Side-chain swaps in a minibinder against an Asp23/Gls24 family protein

The starting design is a 79-residue minibinder that lays its second strand alongside a strand of its target, an Asp23/Gls24 family envelope stress response protein from Streptosporangiaceae. Nothing here is measured; every structure and outcome is computed.

Target: MSAQVGGATTVSGRAFVKIAERVAAEDERLAGTPRVTAELAGGAAVVHVDLEVRYPAPVPSVAGDLRERLRHRVSRLTGVPVVNVDIDVVRLVPVGGDSR

Starting design: GEEYKKLKEEKTKEFEELSEELKSRKNAKIVVTIFSGGDTWRVIFTKENEEELGFTPEAIMDAVFSPPGLEIIIEIEEN

The two are predicted to dock like this:
């Protein structure tokens, strides 16, 4: 019976991920919604992000800002310290039709 | 200055060569690993990603290459 609440830990993990995805998406240089997975262990989170970046935005700056944003805001919002952020830029998406 | 441009040209040629190799491999990807001040990012390019998006090697390297102090490793990996 208490295991149903333990399943809520998995649901809490889903809530963590949804929050992280929303925070991650707060960058106009991204294409689409970042995909976040997380491992919660020992009261801390390890976060992995698959990211699509608008070309020609500078990937190092985008990734660095994302890492900082996840570390600080997700930790504050969830109360779970984000101790590691792994970022994979899986796609560069060209900005179509806009030369100005 | 000059050292940065040379490195960028070398890495662009390296990427170009691996991009051509990618076309002949079934389940491969190019992984560009970027090291900056103890941080690591990966940029992943597949055959579909490159060809569908119309990227040139120069354009890709412009997007991922940054100022001095960065190390960039470009490898081809099996999926």

Binder R42 and I44 pair through their backbones with target I87 and V89, while binder W41 and V43 pack against the same two residues. At one end, binder D39 forms a salt bridge with R67 on a target helix. At the other, the binder's second and third helices and the loop between them meet the target loops around Y55 and L92. Each trial alters the best binder so far, the parent.

The first trial is N49Q, in the second helix, where the asparagine hydrogen-bonds to the backbone of target V90 and rests against R91. With this swap, predicted affinity is preserved. Glutamine keeps the hydrogen bond and gives up the R91 contact, so the extra length seems tolerable. As with any tie, the parent stays.

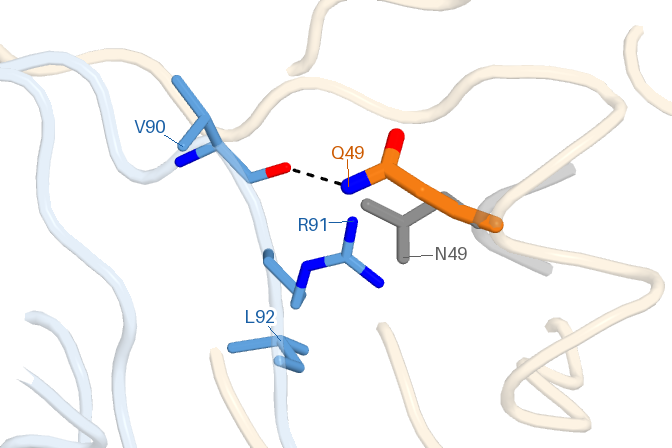
N49Q near target V90, R91 and L92, with the old side chain gray, the new one orange and target residues blue. Here and below, any dashes link polar atoms that lie close in one sampled model; the discussion ignores those that don't recur across predictions.

A59F replaces a third-helix alanine that only grazes target Y55. The probable result is a large impairment. The variant cannot be placed reliably, so I can only suspect that the ring lacks room beside the target loop.

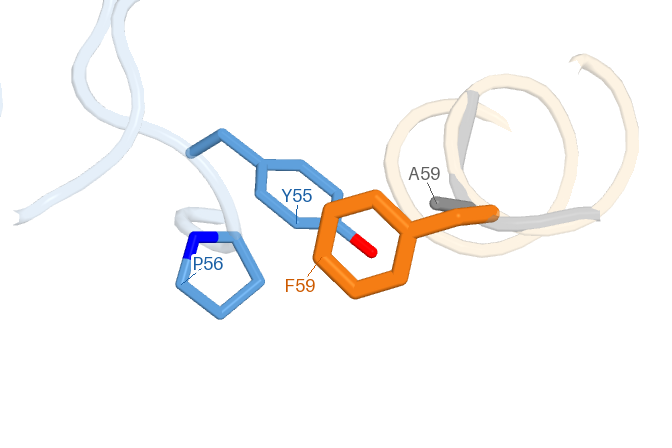
A59F laid onto the parent's pose, beside target Y55 and P56.

R42M changes a strand arginine that lies against target D88 and forms a salt bridge with it. Should it be adopted, the target is expected to be held far more weakly. No dependable pose emerges. The lost charge is a tempting explanation, but one swap cannot establish it.

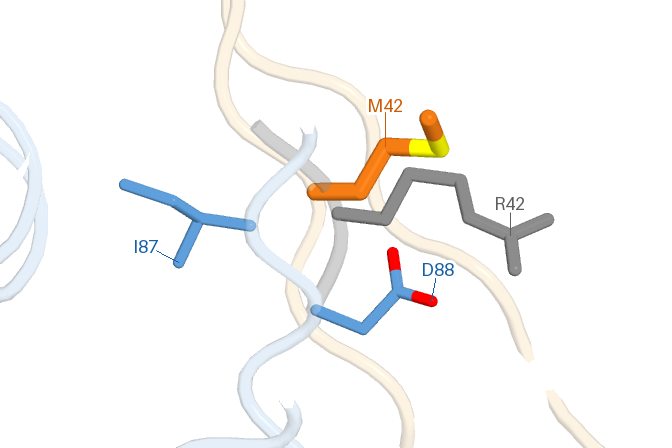
R42M with target I87 and D88.

I44V trims a strand residue that packs against target D88 and V90. The mutant is predicted to bind much less avidly than the parent. Its placement is uncertain, but valine is also a good strand former, which points to lost side-chain packing as the cause.

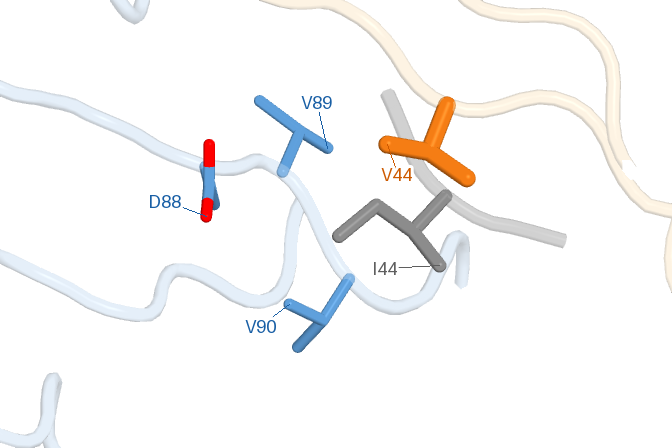
I44V with target D88, V89 and V90.

The next change is V64F, where the third helix touches target V59. The modelled hold becomes far looser. There is no trustworthy complex to inspect; plausibly a phenyl ring overfills a space that suits valine.

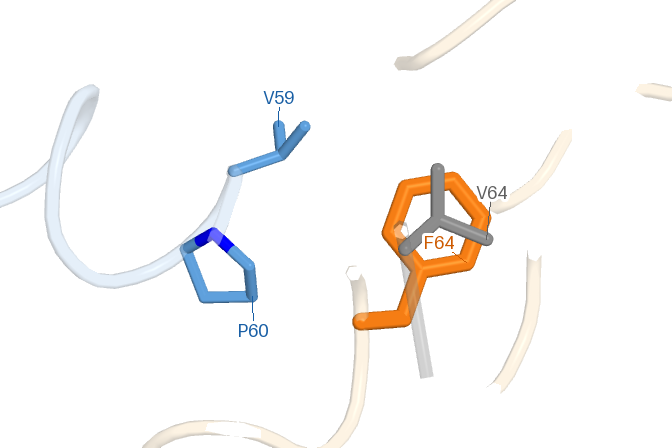
V64F with target V59 and P60.

R42H returns to the arginine paired with target D88. Here the computed affinity holds about level. Histidine keeps the backbone pairing and hydrogen-bonds to D88, so the salt bridge itself appears dispensable.

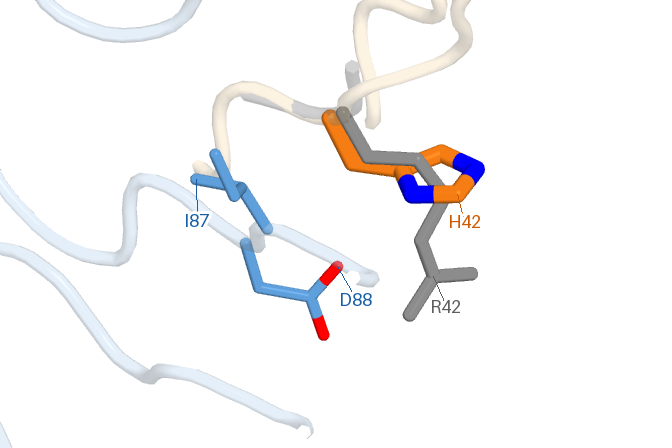
R42H with target I87 and D88.

V43I adds one carbon to the strand valine that sits on target V89. This is a probable impairment. The variant finds no convincing pose, and since the chemistry hardly changes, I would infer a snug site with little spare volume.

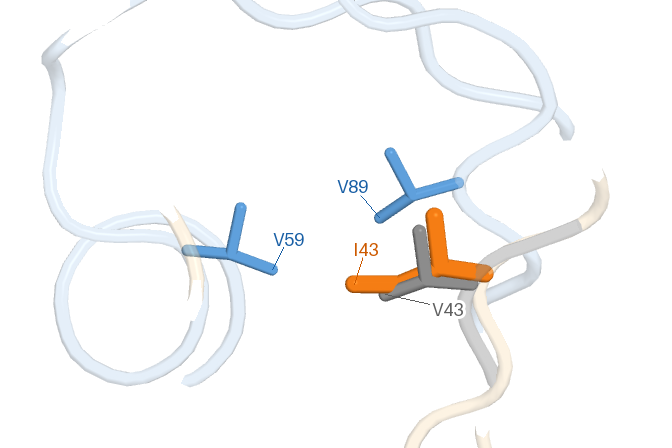
V43I with target V59 and V89.

A59W puts tryptophan in place of the alanine at the edge of target Y55. If it is adopted, the predicted grip on the target weakens. Again the pose is unresolved. Both aromatics suggest crowding, though the larger one costs less, so size cannot be the whole story.

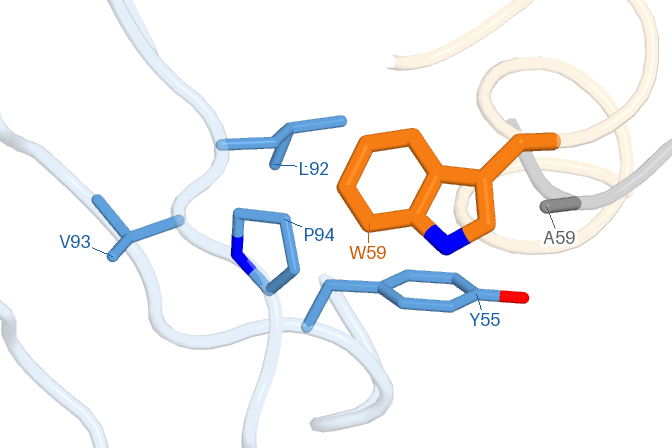
A59W with target Y55, L92, V93 and P94.

R42P replaces the arginine that bridges to target D88 and pairs with the backbones of I87 and V89. The mutant is expected to bind about as the parent does. Proline, having no amide hydrogen, loses the bond to I87 but keeps the one to V89 and still touches D88. Binder T40 and N49 lose hydrogen bonds, perhaps offset by new packing of binder I34 on target V59 and P60, and of binder W41 on target R67. Position 42 apparently needs neither charge nor a polar side chain, which leaves the methionine result unexplained.

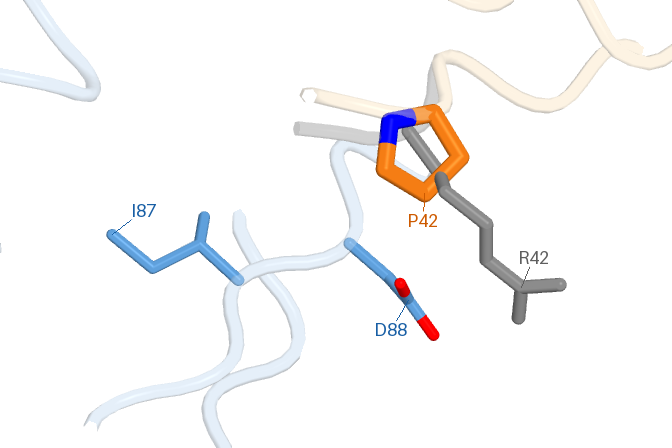
R42P with target I87 and D88.

W41L exchanges the strand tryptophan that lies against target A63 and I87. With leucine there, predicted affinity climbs steeply, and this variant becomes the parent. Leucine keeps both contacts and also reaches target V59. Nearby, binder T40 gains a backbone bond with target I87 and binder D39 a salt bridge with target R71, while binder N49 moves its hydrogen bond from target V90 to L92. My reading is that the smaller side chain fits better between the target's helix and strand, letting the paired strands close up further.

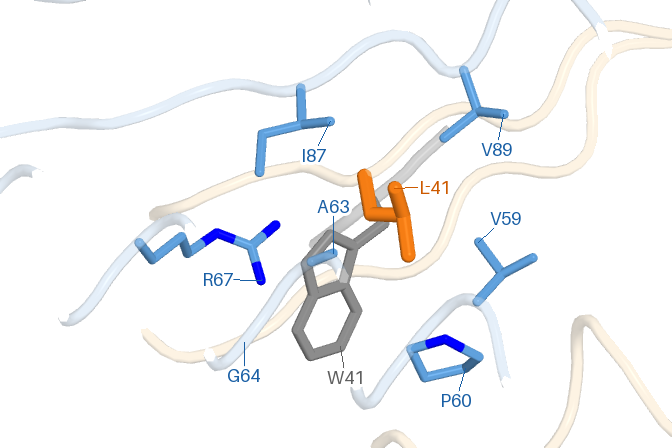
W41L among target V59, P60, A63, G64, R67, I87 and V89.

F55E puts an acid in place of the loop phenylalanine resting on target Y55. The prediction is a large improvement, and the swap joins W41L in the parent. Glutamate still packs against Y55, and binder V64 loses its contact with target V59. These contacts do not explain the gain, though a polar residue may suit a partly exposed loop.

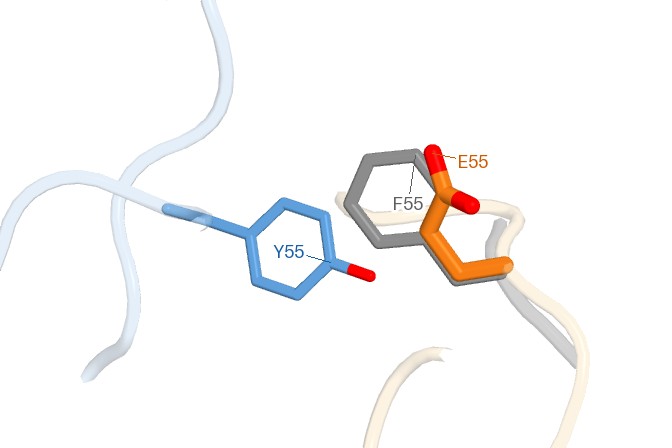
F55E beside target Y55.

E52K reverses the charge of a second-helix glutamate that, in this parent, forms a salt bridge with target R91 and leans on P94. Were it adopted, the target is predicted to be held about equally tightly, so the parent stands. Lysine loses the bridge and only brushes P94. Added packing of binder V43 on target L92 and binder V64 on target V59 may compensate.

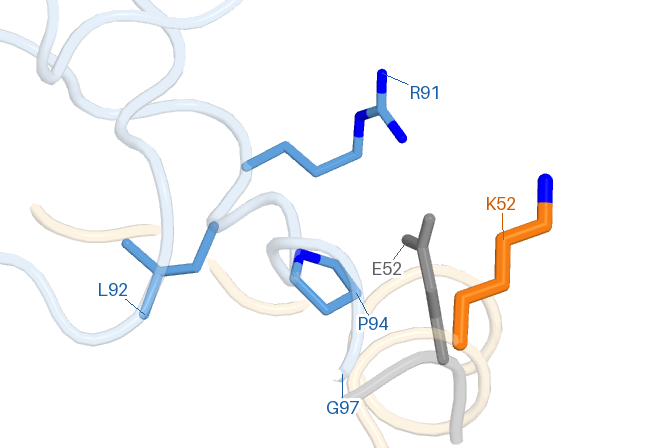
E52K with target R91, L92, P94 and G97.

L41K brings a charge to where leucine nestles among target V59, A63 and I87. The mutant is expected to bind far less avidly than the parent. Lysine retains only the A63 contact, and binder G38 loses a backbone hydrogen bond to target N84. This hydrophobic patch probably offers little to repay stripping water from an amine.

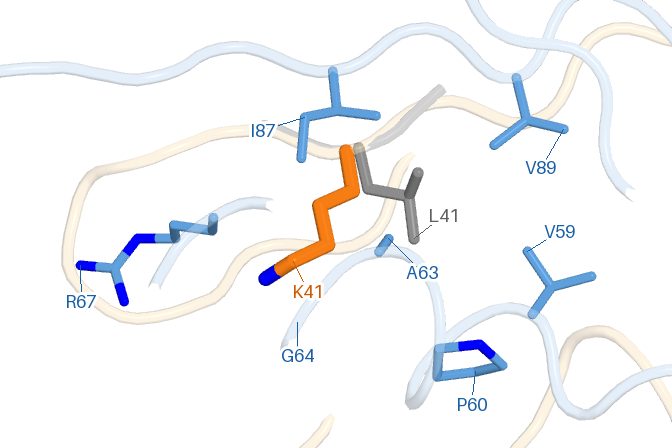
L41K among target V59, P60, A63, G64, R67, I87 and V89.

S66P changes a loop serine that by now only skims target P60. The computed hold is tighter, and the swap is carried forward. Proline touches P60 just as lightly, but binder V64 regains target V59. Proline may help by stiffening the loop after the third helix.

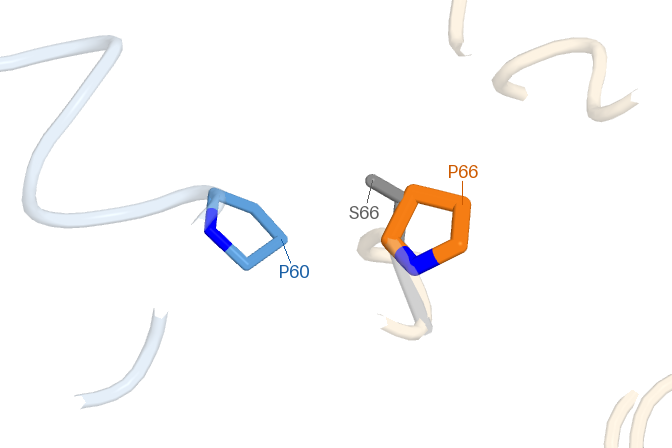
S66P beside target P60.

A59D revisits the third-helix alanine, whose backbone now hydrogen-bonds to target Y55. With aspartate, modelled affinity is essentially unchanged, and alanine stays. The backbone bond persists, and binder E55 adds a hydrogen bond to the same tyrosine. A small charged residue thus seems acceptable where the aromatics are not.

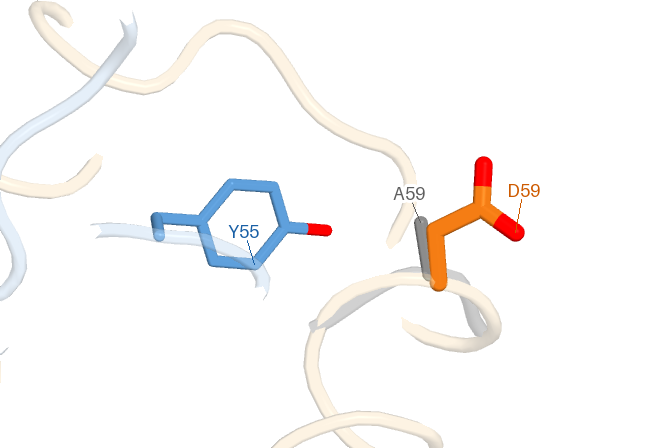
A59D beside target Y55.

E55S shortens the loop glutamate lying against target Y55. It is a probable wash and is not kept. Serine both packs on the tyrosine and hydrogen-bonds to it. Binder I60 gains contact with target Y55 and binder A63 with target P56, while binder A59 loses its backbone bond. Since serine matches glutamate, the advantage over phenylalanine more likely comes from polarity or shedding the ring than from negative charge.

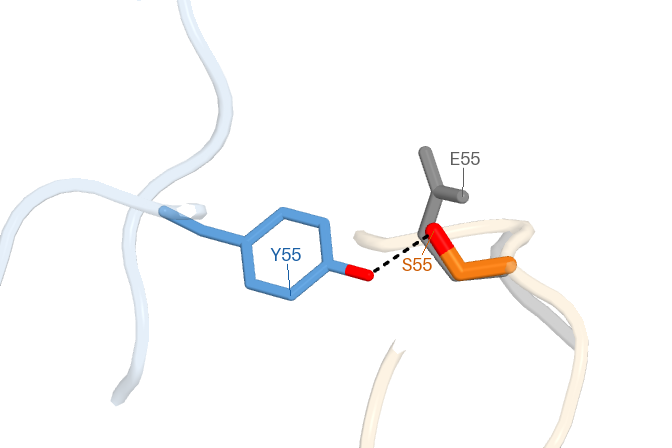
E55S beside target Y55.

D39S replaces a strand aspartate that forms salt bridges with target R67 and R71, hydrogen-bonds to N84 and the V85 backbone, and sits near the like charge of D86. Should it be adopted, the expected hold is about as tight, and the parent is retained. Serine keeps only the N84 bond, and binder G38 and T40 lose hydrogen bonds too. Relief from repulsion may balance these losses, or the bridges may be worth little in water.

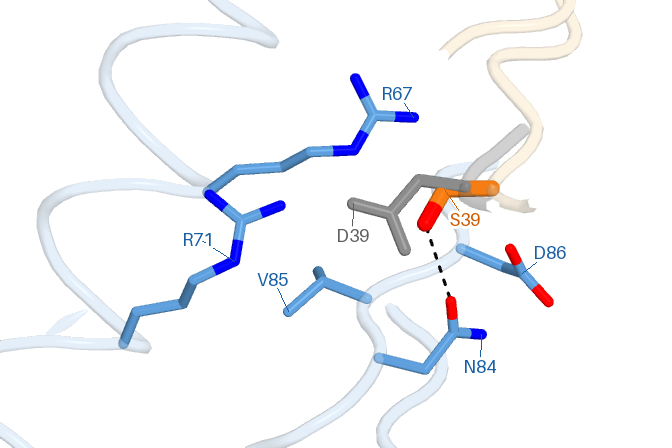
D39S with target R67, R71, N84, V85 and D86.

The best design of the series carries W41L, F55E and S66P. It is predicted to bind far better than the start, and its interface is modelled with confidence.

Final design: GEEYKKLKEEKTKEFEELSEELKSRKNAKIVVTIFSGGDTLRVIFTKENEEELGETPEAIMDAVFPPPGLEIIIEIEEN

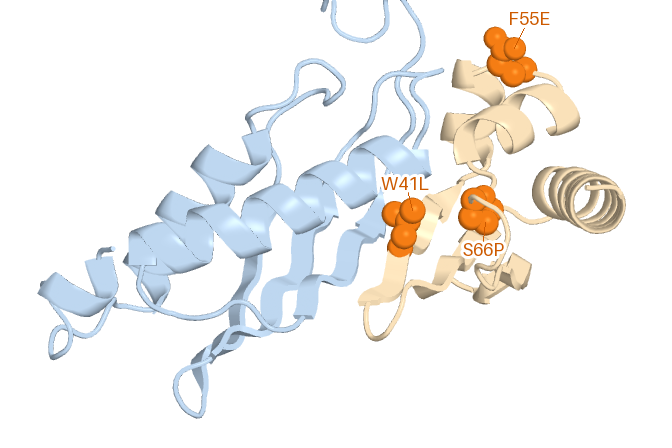
The final complex, with the target pale blue, the binder pale orange and the side chains from W41L, F55E and S66P as orange spheres.

Against this target, the predictions favor a binder strand that pairs with target I87 and V89 and carries closely sized aliphatic side chains: leucine at 41 facing target V59, A63 and I87, valine at 43 on target V89, and isoleucine at 44 over target D88 and V90. Around target Y55 and V59, they favor a polar residue such as glutamate or serine at binder position 55, a small one at 59, valine at 64 and proline at 66. The salt bridges from binder positions 39, 42 and 52 each appear replaceable, although methionine at 42 fares badly. The predictions also argue against tryptophan or lysine at 41, enlarging 43, trimming 44, and aromatic rings at 55, 59 or 64.